The starting design is a 93-residue minibinder against the bacterial endoribonuclease YbeY.

Target sequence: MNIVLDINKKSYCRVSKEFLKRIISKTIKLSSCDFQGLKTANVSIALVSENESRKINKKCRQISKSTDILSFSNYKNTKTIKGDSNKNIFLGELIICCEYIKKSVKINRNSFKKEMTYAVSHGTLHLLGFHHGEGMFNIQDKVTNSLT

Starting design: DDEDTLTITFDKKGNPKVKVNGKDVDDPPYTRGAKQLKRQGASKKKQTFSVILDSGDVLKAEATLLSASKNDDGDEVYTYSVKLTLAPPDDDR

The two are predicted to dock like this:
């Protein structure tokens, strides 16, 4: 299955399309979700400023704060993904705030790559229909250790 | 309940020109959506893309292909029926 990204660079962010593809692909693989028969999975990514992150978070969640990532899944869960007869699917949108992630680098004493991987793998699991308590952090840790 | 008619003309370089309900639109969310539809490929099944508005609203766009043709210049022309709904964010951020 190929991962196809549409990246809207609304703000400067030092991350490659290839690295984002790697994070998403590895997350799907380690999630143990079997998507046999799917040809492509499309993911929309917007790289936004802190001000835009705050605006979207306020509008959509009523929280007047920026955040590292917001996800907007197209499917309810992996069952509905597998139930789609289309071989080319759209998983959803990830809205990434690199300025917020840069602040996390200092707080957590991690590399930018590690913080980006953590955030994007988390958002990807949401696009697959994962919730807290479904082994999400375990998968995020494995993805992060594999790629950073 | 309200569906829009989206007409997309792709020039030979793949740049989209978009009409919504017959009127020209240079709005970046619709031109980005047109590129996403092209990347997914023409399909008789419903296709989906995201729209992020300047207000901060995030919309889910569900597109059904009505027609595919070429104009006199050889440019590809696609017409879709599009339904826009608010996209709820996933919970824990």

The binder's first helix lies against the target strands that carry V4, D6, N8, S44 and E93. Its third and fourth strands cover target F72, F90 and I95 and reach the helix around target K59. Its C-terminal tail runs along target S71 and S73 toward H122 and H126.

All structures here are computed, as is every judgment of whether a mutation strengthens, weakens or preserves binding. Each design is made from the baseline, the best design so far, and compared with it.

## Design 1: positions 36 and 45

The mutations are Q to D at position 36 and K to N at position 45. The binder's helical Q36 hydrogen-bonds to target D6 and S44, while its loop residue K45 bonds to target S85 and rests against N86.

By the model's reckoning, this variant is a far weaker binder than the baseline, and it is dropped. It has no reliable pose. An aspartate facing target D6 could be repelled, though either mutation may be responsible.

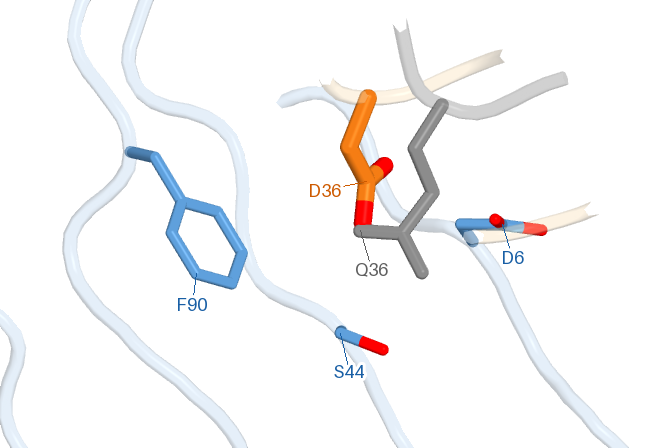
Q to D at position 36 with target D6, S44 and F90; the old side chain is gray, the new one orange and the target's residues blue. Only one of the repeated predictions is pictured each time, with dashes for its possible hydrogen bonds; the text counts only contacts that most of the models share.

## Design 2: position 89

The mutation is P to K at position 89, in the tail, where the proline sits against target C60, R61 and F72.

Predicted affinity for the target: much worse. The model cannot place the binder with confidence, and the proline stays. Its compact ring probably both fits this spot and stiffens the tail, whereas lysine is flexible and brings a positive charge toward target R61.

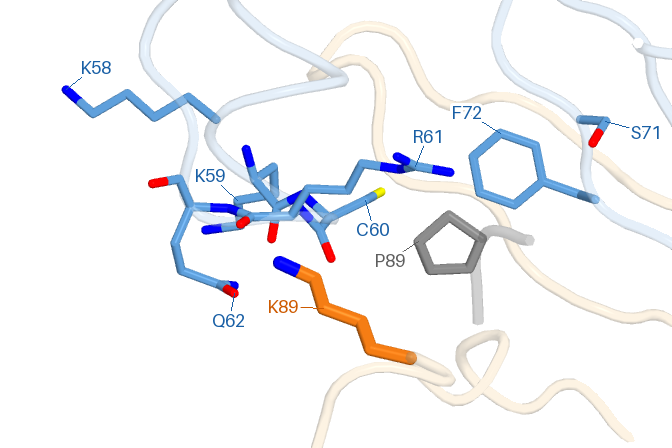
P to K at position 89, with the variant laid onto the earlier pose, near target C60, R61 and F72.

## Design 3: positions 56 and 93

This design changes G to T at position 56 and R to M at position 93. Binder G56, in strand 4, only grazes target K55, I56, K59 and C60. Binder R93 forms a salt bridge with target D68 and contacts H122.

Carrying both, the binder is predicted to fall far short of the baseline, so neither is kept. No dependable pose emerges. Methionine cannot form the salt bridge, and threonine may crowd a place suited to glycine.

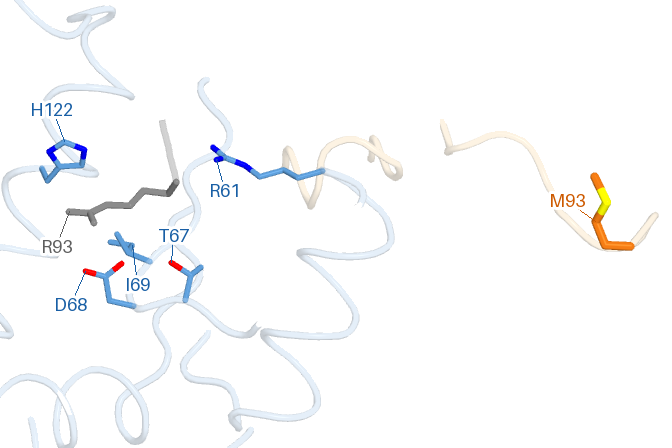
R to M at position 93, with the variant laid onto the earlier pose, near target D68 and H122.

## Design 4: positions 32, 58 and 89

The mutations are R to I at position 32, V to M at position 58 and P to M at position 89. Binder R32 pairs with target D6 and E93, touches N8 and bonds to the I45 backbone. Binder V58 and P89 both lean on target F72.

The model rates this variant a much weaker binder, and the baseline stands. Its placement is uncertain. Isoleucine offers nothing to the two acidic residues, but the bulkier methionines could also contribute.

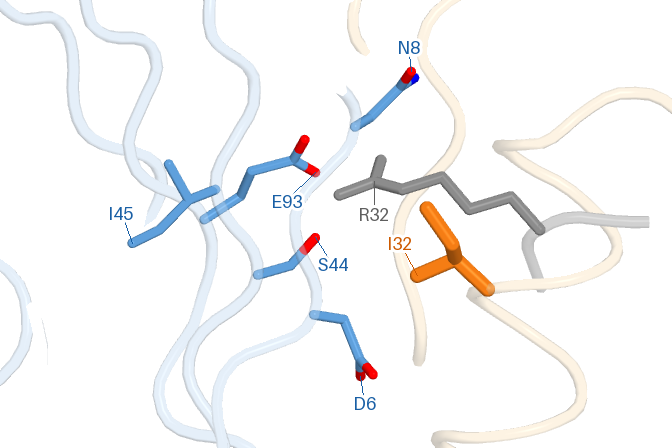
R to I at position 32, with target D6, N8, I45 and E93.

## Design 5: positions 36, 39 and 50

Here Q goes to M at position 36, R to K at position 39 and S to A at position 50. Binder Q36 and R39 both engage target D6, with R39 also covering V4. Binder S50, in strand 3, touches target E93.

Expected affinity: far lower. The design finds no convincing pose and is set aside. All three mutations reduce hydrogen-bonding capacity opposite acidic residues, which may explain the loss.

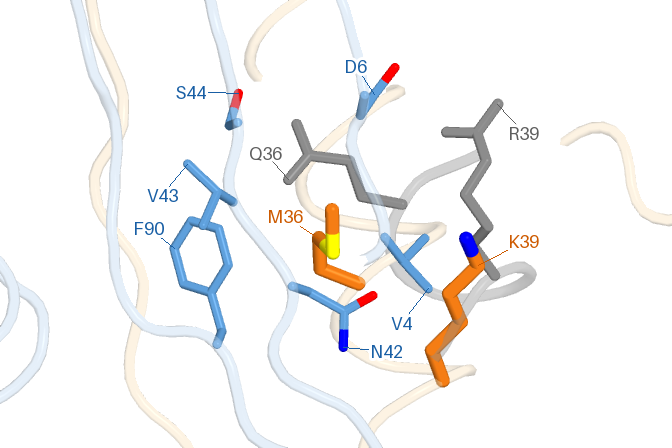
Q to M at position 36 and R to K at position 39, with target V4, D6 and S44.

## Design 6: positions 50, 57 and 60

The mutations are S to R at position 50, D to V at position 57 and K to Q at position 60. On the binder's strands, S50 meets target E93, D57 lies against target K59, and K60 hydrogen-bonds to target N74.

With these three, the binder is predicted to underperform the baseline badly, and none is retained. The model settles on no clear pose. Arginine may be too large for its site, and valine removes a negative charge beside target K59.

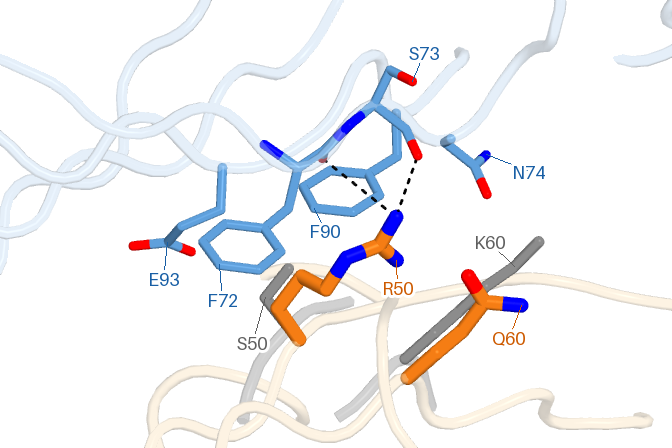
S to R at position 50 and K to Q at position 60, with target N74, F90 and E93.

## Design 7: positions 36, 58 and 90

This design has Q to N at position 36, V to Q at position 58 and D to E at position 90. Binder Q36 reaches target D6 and S44, and V58 contacts target F72. Binder D90 hydrogen-bonds with target R61, S71 and S73 and rests on H126.

In the model, this is a far weaker binder, so the starting design remains the baseline. No trustworthy pose is available. Shorter reach at 36 and a polar group against target F72 are plausible costs, but the effects cannot be separated.

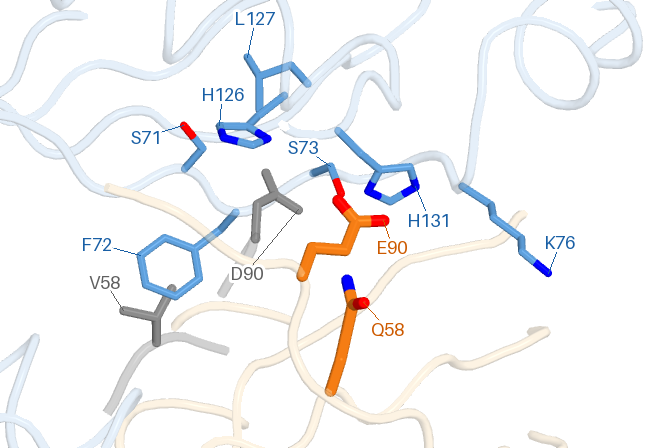
D to E at position 90 and V to Q at position 58, with target S71, F72, S73 and H126.

## Design 8: position 87

The mutation is A to M at position 87, where the tail's small alanine touches target F72.

Predicted affinity: improved. This design becomes the baseline. Methionine contacts both target F72 and S73, and its longer nonpolar chain probably covers the aromatic surface more fully. Elsewhere, binder S50 now hydrogen-bonds to target E93 and touches F90, while binder R32 loses its salt bridge to E93 and K45 loses a bond to target S85.

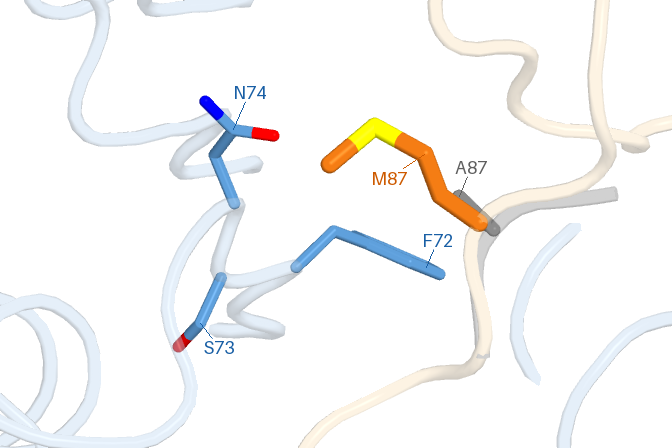
A to M at position 87, with target F72, S73 and N74.

## Design 9: position 90

The mutation is D to T at position 90. The aspartate pairs backbone to backbone with target S71, makes further bonds to S71 and S73, and lies against H126.

The threonine version is expected to match the baseline in binding and is not adopted. It keeps the S71 bonds and the H126 contact but lets go of S73. The backbone pairing may therefore matter more than the charge.

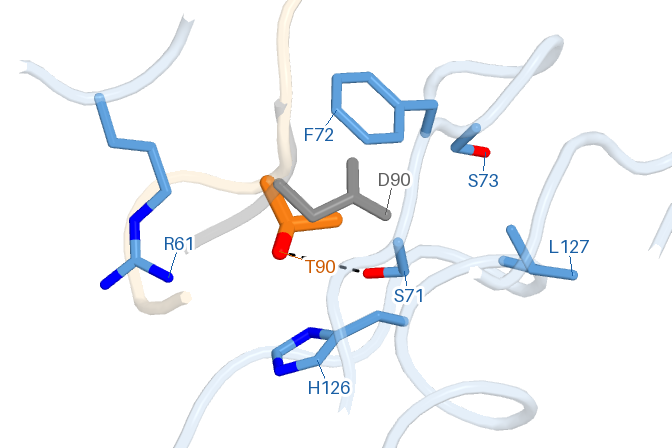
D to T at position 90, with target S71, S73 and H126.

## Design 10: position 40

Q changes to S at position 40, a helix residue that only brushes target N42.

By the model's estimate, the variant binds as well as the baseline, which is unchanged. Serine makes no lasting contact, and there was apparently little to lose. Binder S50 gains a bond to target S44, while binder R32 comes close to the like charge of target K10.

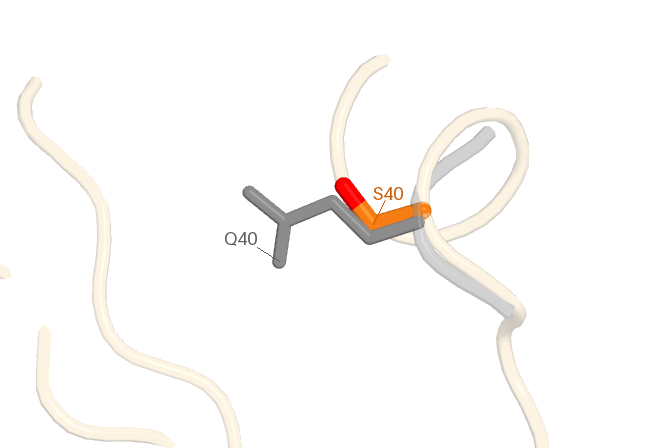
Q to S at position 40, with the old binder laid onto the new pose and no target residue near enough to draw.

## Design 11: position 50

The mutation is S to R at position 50, this time alone. The serine touches target F90 and hydrogen-bonds to E93.

Computed affinity: sharply reduced. There is no credible pose, and serine stays. Although arginine could in principle pair with target E93, it likely lacks room here. This mutation may also have been enough to account for design 6.

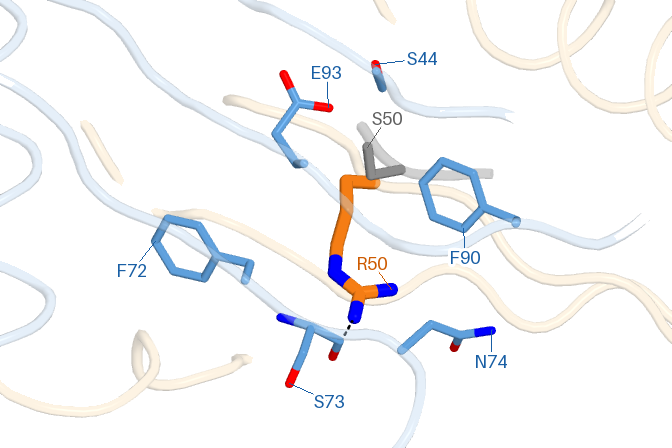
S to R at position 50, with target S44, F90 and E93.

## Design 12: positions 60 and 90

The mutations are K to R at position 60 and D to Q at position 90. Binder K60 bonds to target N74, and binder D90 engages target S71, S73 and H126.

Carrying this pair, the binder is predicted to perform on a par with the baseline, and the pair is left out. Arginine preserves the N74 bond. Glutamine retains the S71 backbone pairing and H126 contact, again suggesting that the aspartate's other bonds are replaceable.

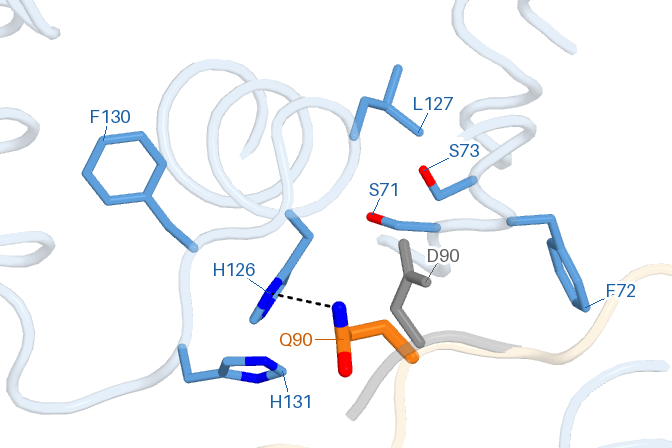
D to Q at position 90, with target S71, S73 and H126.

## Design 13: position 48

The mutation is T to L at position 48, in strand 3, where threonine rests on target F90.

The model finds this variant about as good a binder as the baseline, so threonine is kept. Leucine makes the same contact, and binder S50 picks up a bond to target S44. Extra hydrophobic bulk seems to add little here.

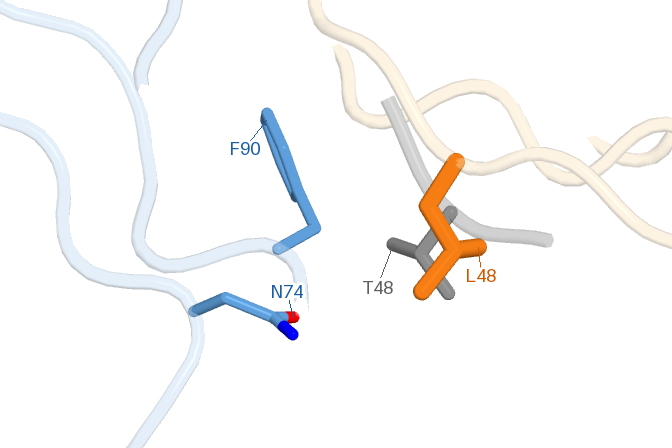
T to L at position 48, with target N74 and F90.

## Design 14: positions 32 and 88

This design changes R to K at position 32 and P to K at position 88. In the baseline, binder R32 contacts only target N8, and binder P88 skims target F72.

Modelled affinity: higher. Both mutations enter the baseline. Binder K32 lies along target D6, I7 and N8, hydrogen-bonds to S44 and the I45 backbone, and forms a salt bridge with E93. Binder K88 only grazes target F72 and S73. The contacts suggest that lysine's compact charged tip suits the polar site at 32, though neither mutation is tested alone.

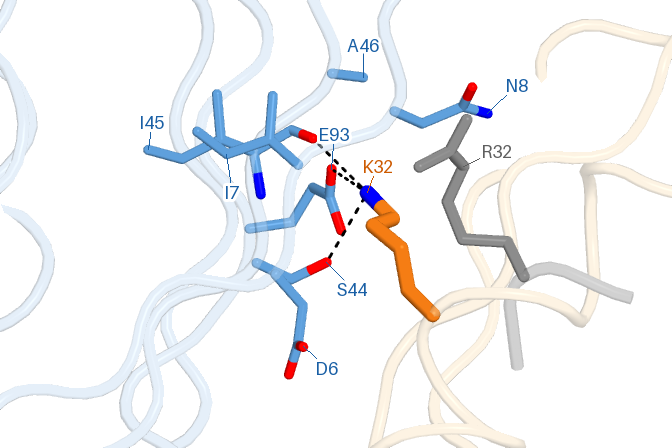
R to K at position 32, with the old binder laid onto the new pose, near target D6, N8, S44, I45 and E93.

## Design 15: position 90

The mutation is D to S at position 90. The aspartate currently bonds with target R61, S71 and S73 and touches H126.

With serine, the binder is predicted to underperform the baseline, and the design is dropped. Serine holds target S71 and H126 but loses R61 and S73. Farther away, binder K32 loses target I7, I45 and E93. Since threonine and glutamine give up S73 without a predicted cost, the distant losses may matter more.

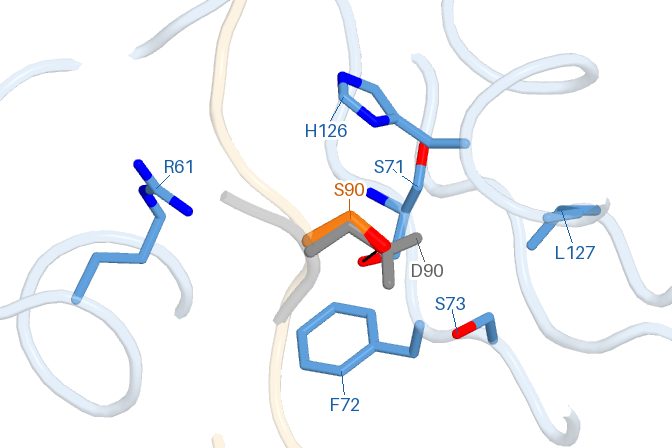
D to S at position 90, with target R61, S71, S73 and H126.

## Design 16: positions 29, 54 and 90

The mutations are P to E at position 29, D to K at position 54 and D to S at position 90. Binder P29, in the helix, has no persistent target contact. The backbone of loop residue D54 bonds to target K55, and binder D90 engages target R61, S71, S73 and H126.

By the model's reckoning, this is a stronger binder, and it becomes the baseline. Binder E29 hydrogen-bonds to target N8, despite lying near the like charge of E93. Binder K54 keeps the backbone bond, and S90 makes the same contacts as in design 15. Binder Q36 gains target N42 and F90, and R39 gains target V4.

Because serine alone is unfavorable, the gain probably comes from position 29, position 54 or the combination. Replacing proline may help the helix settle.

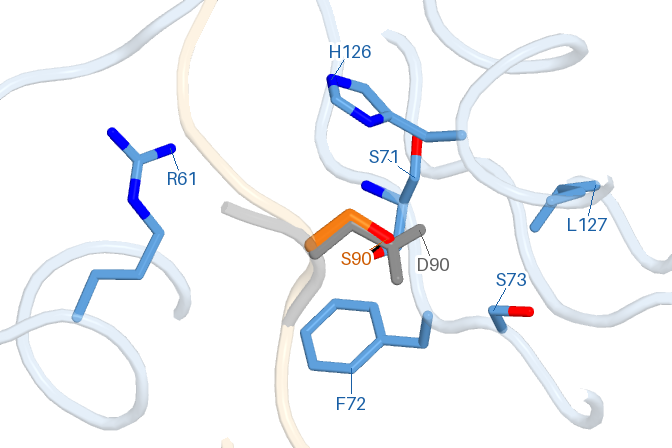
D to S at position 90, with target R61, S71, S73 and H126.

## Design 17: positions 32, 57 and 89

Here K goes to V at position 32, D to T at position 57 and P to A at position 89. Binder K32 ties together target S44, I45 and E93 while lying along D6, I7 and N8. Binder D57 meets target K59, and P89 contacts target C60, R61 and F72.

Predicted affinity: far worse. The baseline holds. Valine only brushes target N8, threonine hardly reaches K59, and alanine loses C60. Binder Q36 also leaves target N42 and F90, although E29 gains a salt bridge to target K10. Losing the lysine's network is a likely cause, but all three sites give up contact.

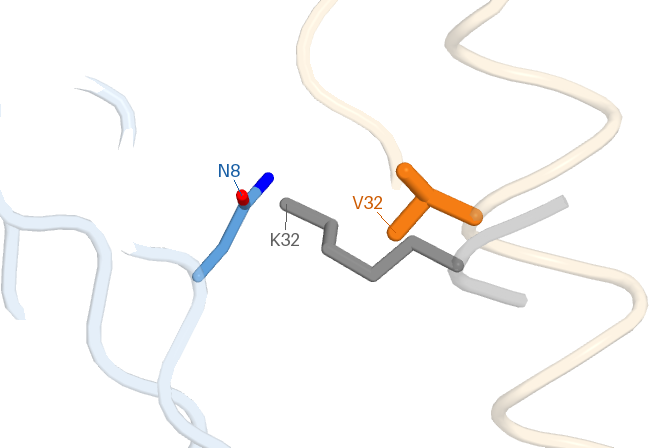
K to V at position 32, with the old binder laid onto the new pose, near target N8.

## Design 18: position 39

The mutation is R to Y at position 39. This helical arginine covers target V4 and forms a salt bridge with D6.

The tyrosine version is expected to bind far less well than the baseline and is discarded. The ring touches target D6 but cannot pair with its charge, and the V4 contact disappears. Binder Q36, Q40 and D92 also lose links to target N42, N88 and R61, respectively. The arginine probably helps seat the whole binder.

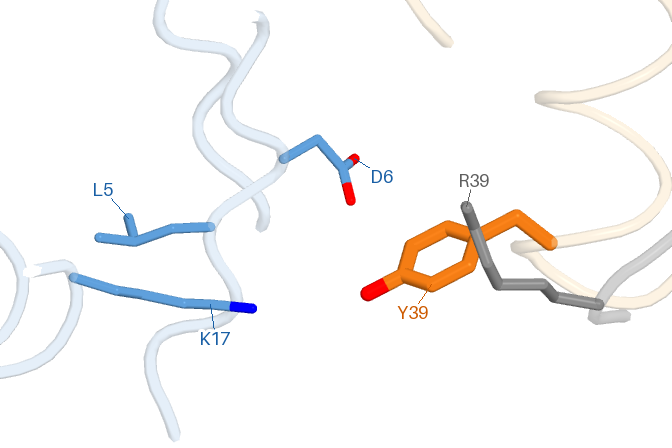
R to Y at position 39, with the old binder laid onto the new pose, near target L5, D6 and K17.

## What the predictions favor

Design 16 is the best overall, with a confidently modelled interface and much stronger predicted binding than the start. It carries A to M at 87, R to K at 32, P to K at 88, P to E at 29, D to K at 54 and D to S at 90.

Final sequence: DDEDTLTITFDKKGNPKVKVNGKDVDDPEYTKGAKQLKRQGASKKKQTFSVILKSGDVLKAEATLLSASKNDDGDEVYTYSVKLTLMKPSDDR

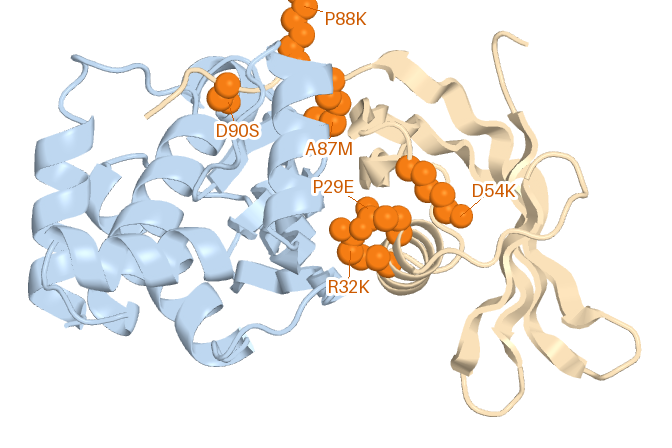
The whole final complex, with the target pale blue, the binder pale orange and side chains that differ from the start as orange spheres.

Opposite the target's acidic D6 and E93, the predictions favor long, positive side chains on the binder's helix: lysine at 32 and arginine at 39, with glutamine retained between them at 36. They disfavor tyrosine at 39. Designs with branched hydrophobic residues at 32, or any tested replacement at 36, also fare badly, though always alongside other mutations.

Around target F72, they favor nonpolar cover from binder V58, M87 and P89, with methionine at 87 the only gain traced to a single mutation. Binder position 50 appears to need a small polar side chain that can bond to target E93. Binder positions 40 and 48 tolerate the substitutions tried, and position 90 accepts some polar alternatives that retain the backbone pairing with target S71, although serine's effect depends on context.

The best design also keeps binder D57 beside target K59 and binder R93 paired with target D68, neither tested alone. The clearest things to avoid are arginine at 50, lysine at 89 and a tyrosine that breaks the salt bridge from position 39.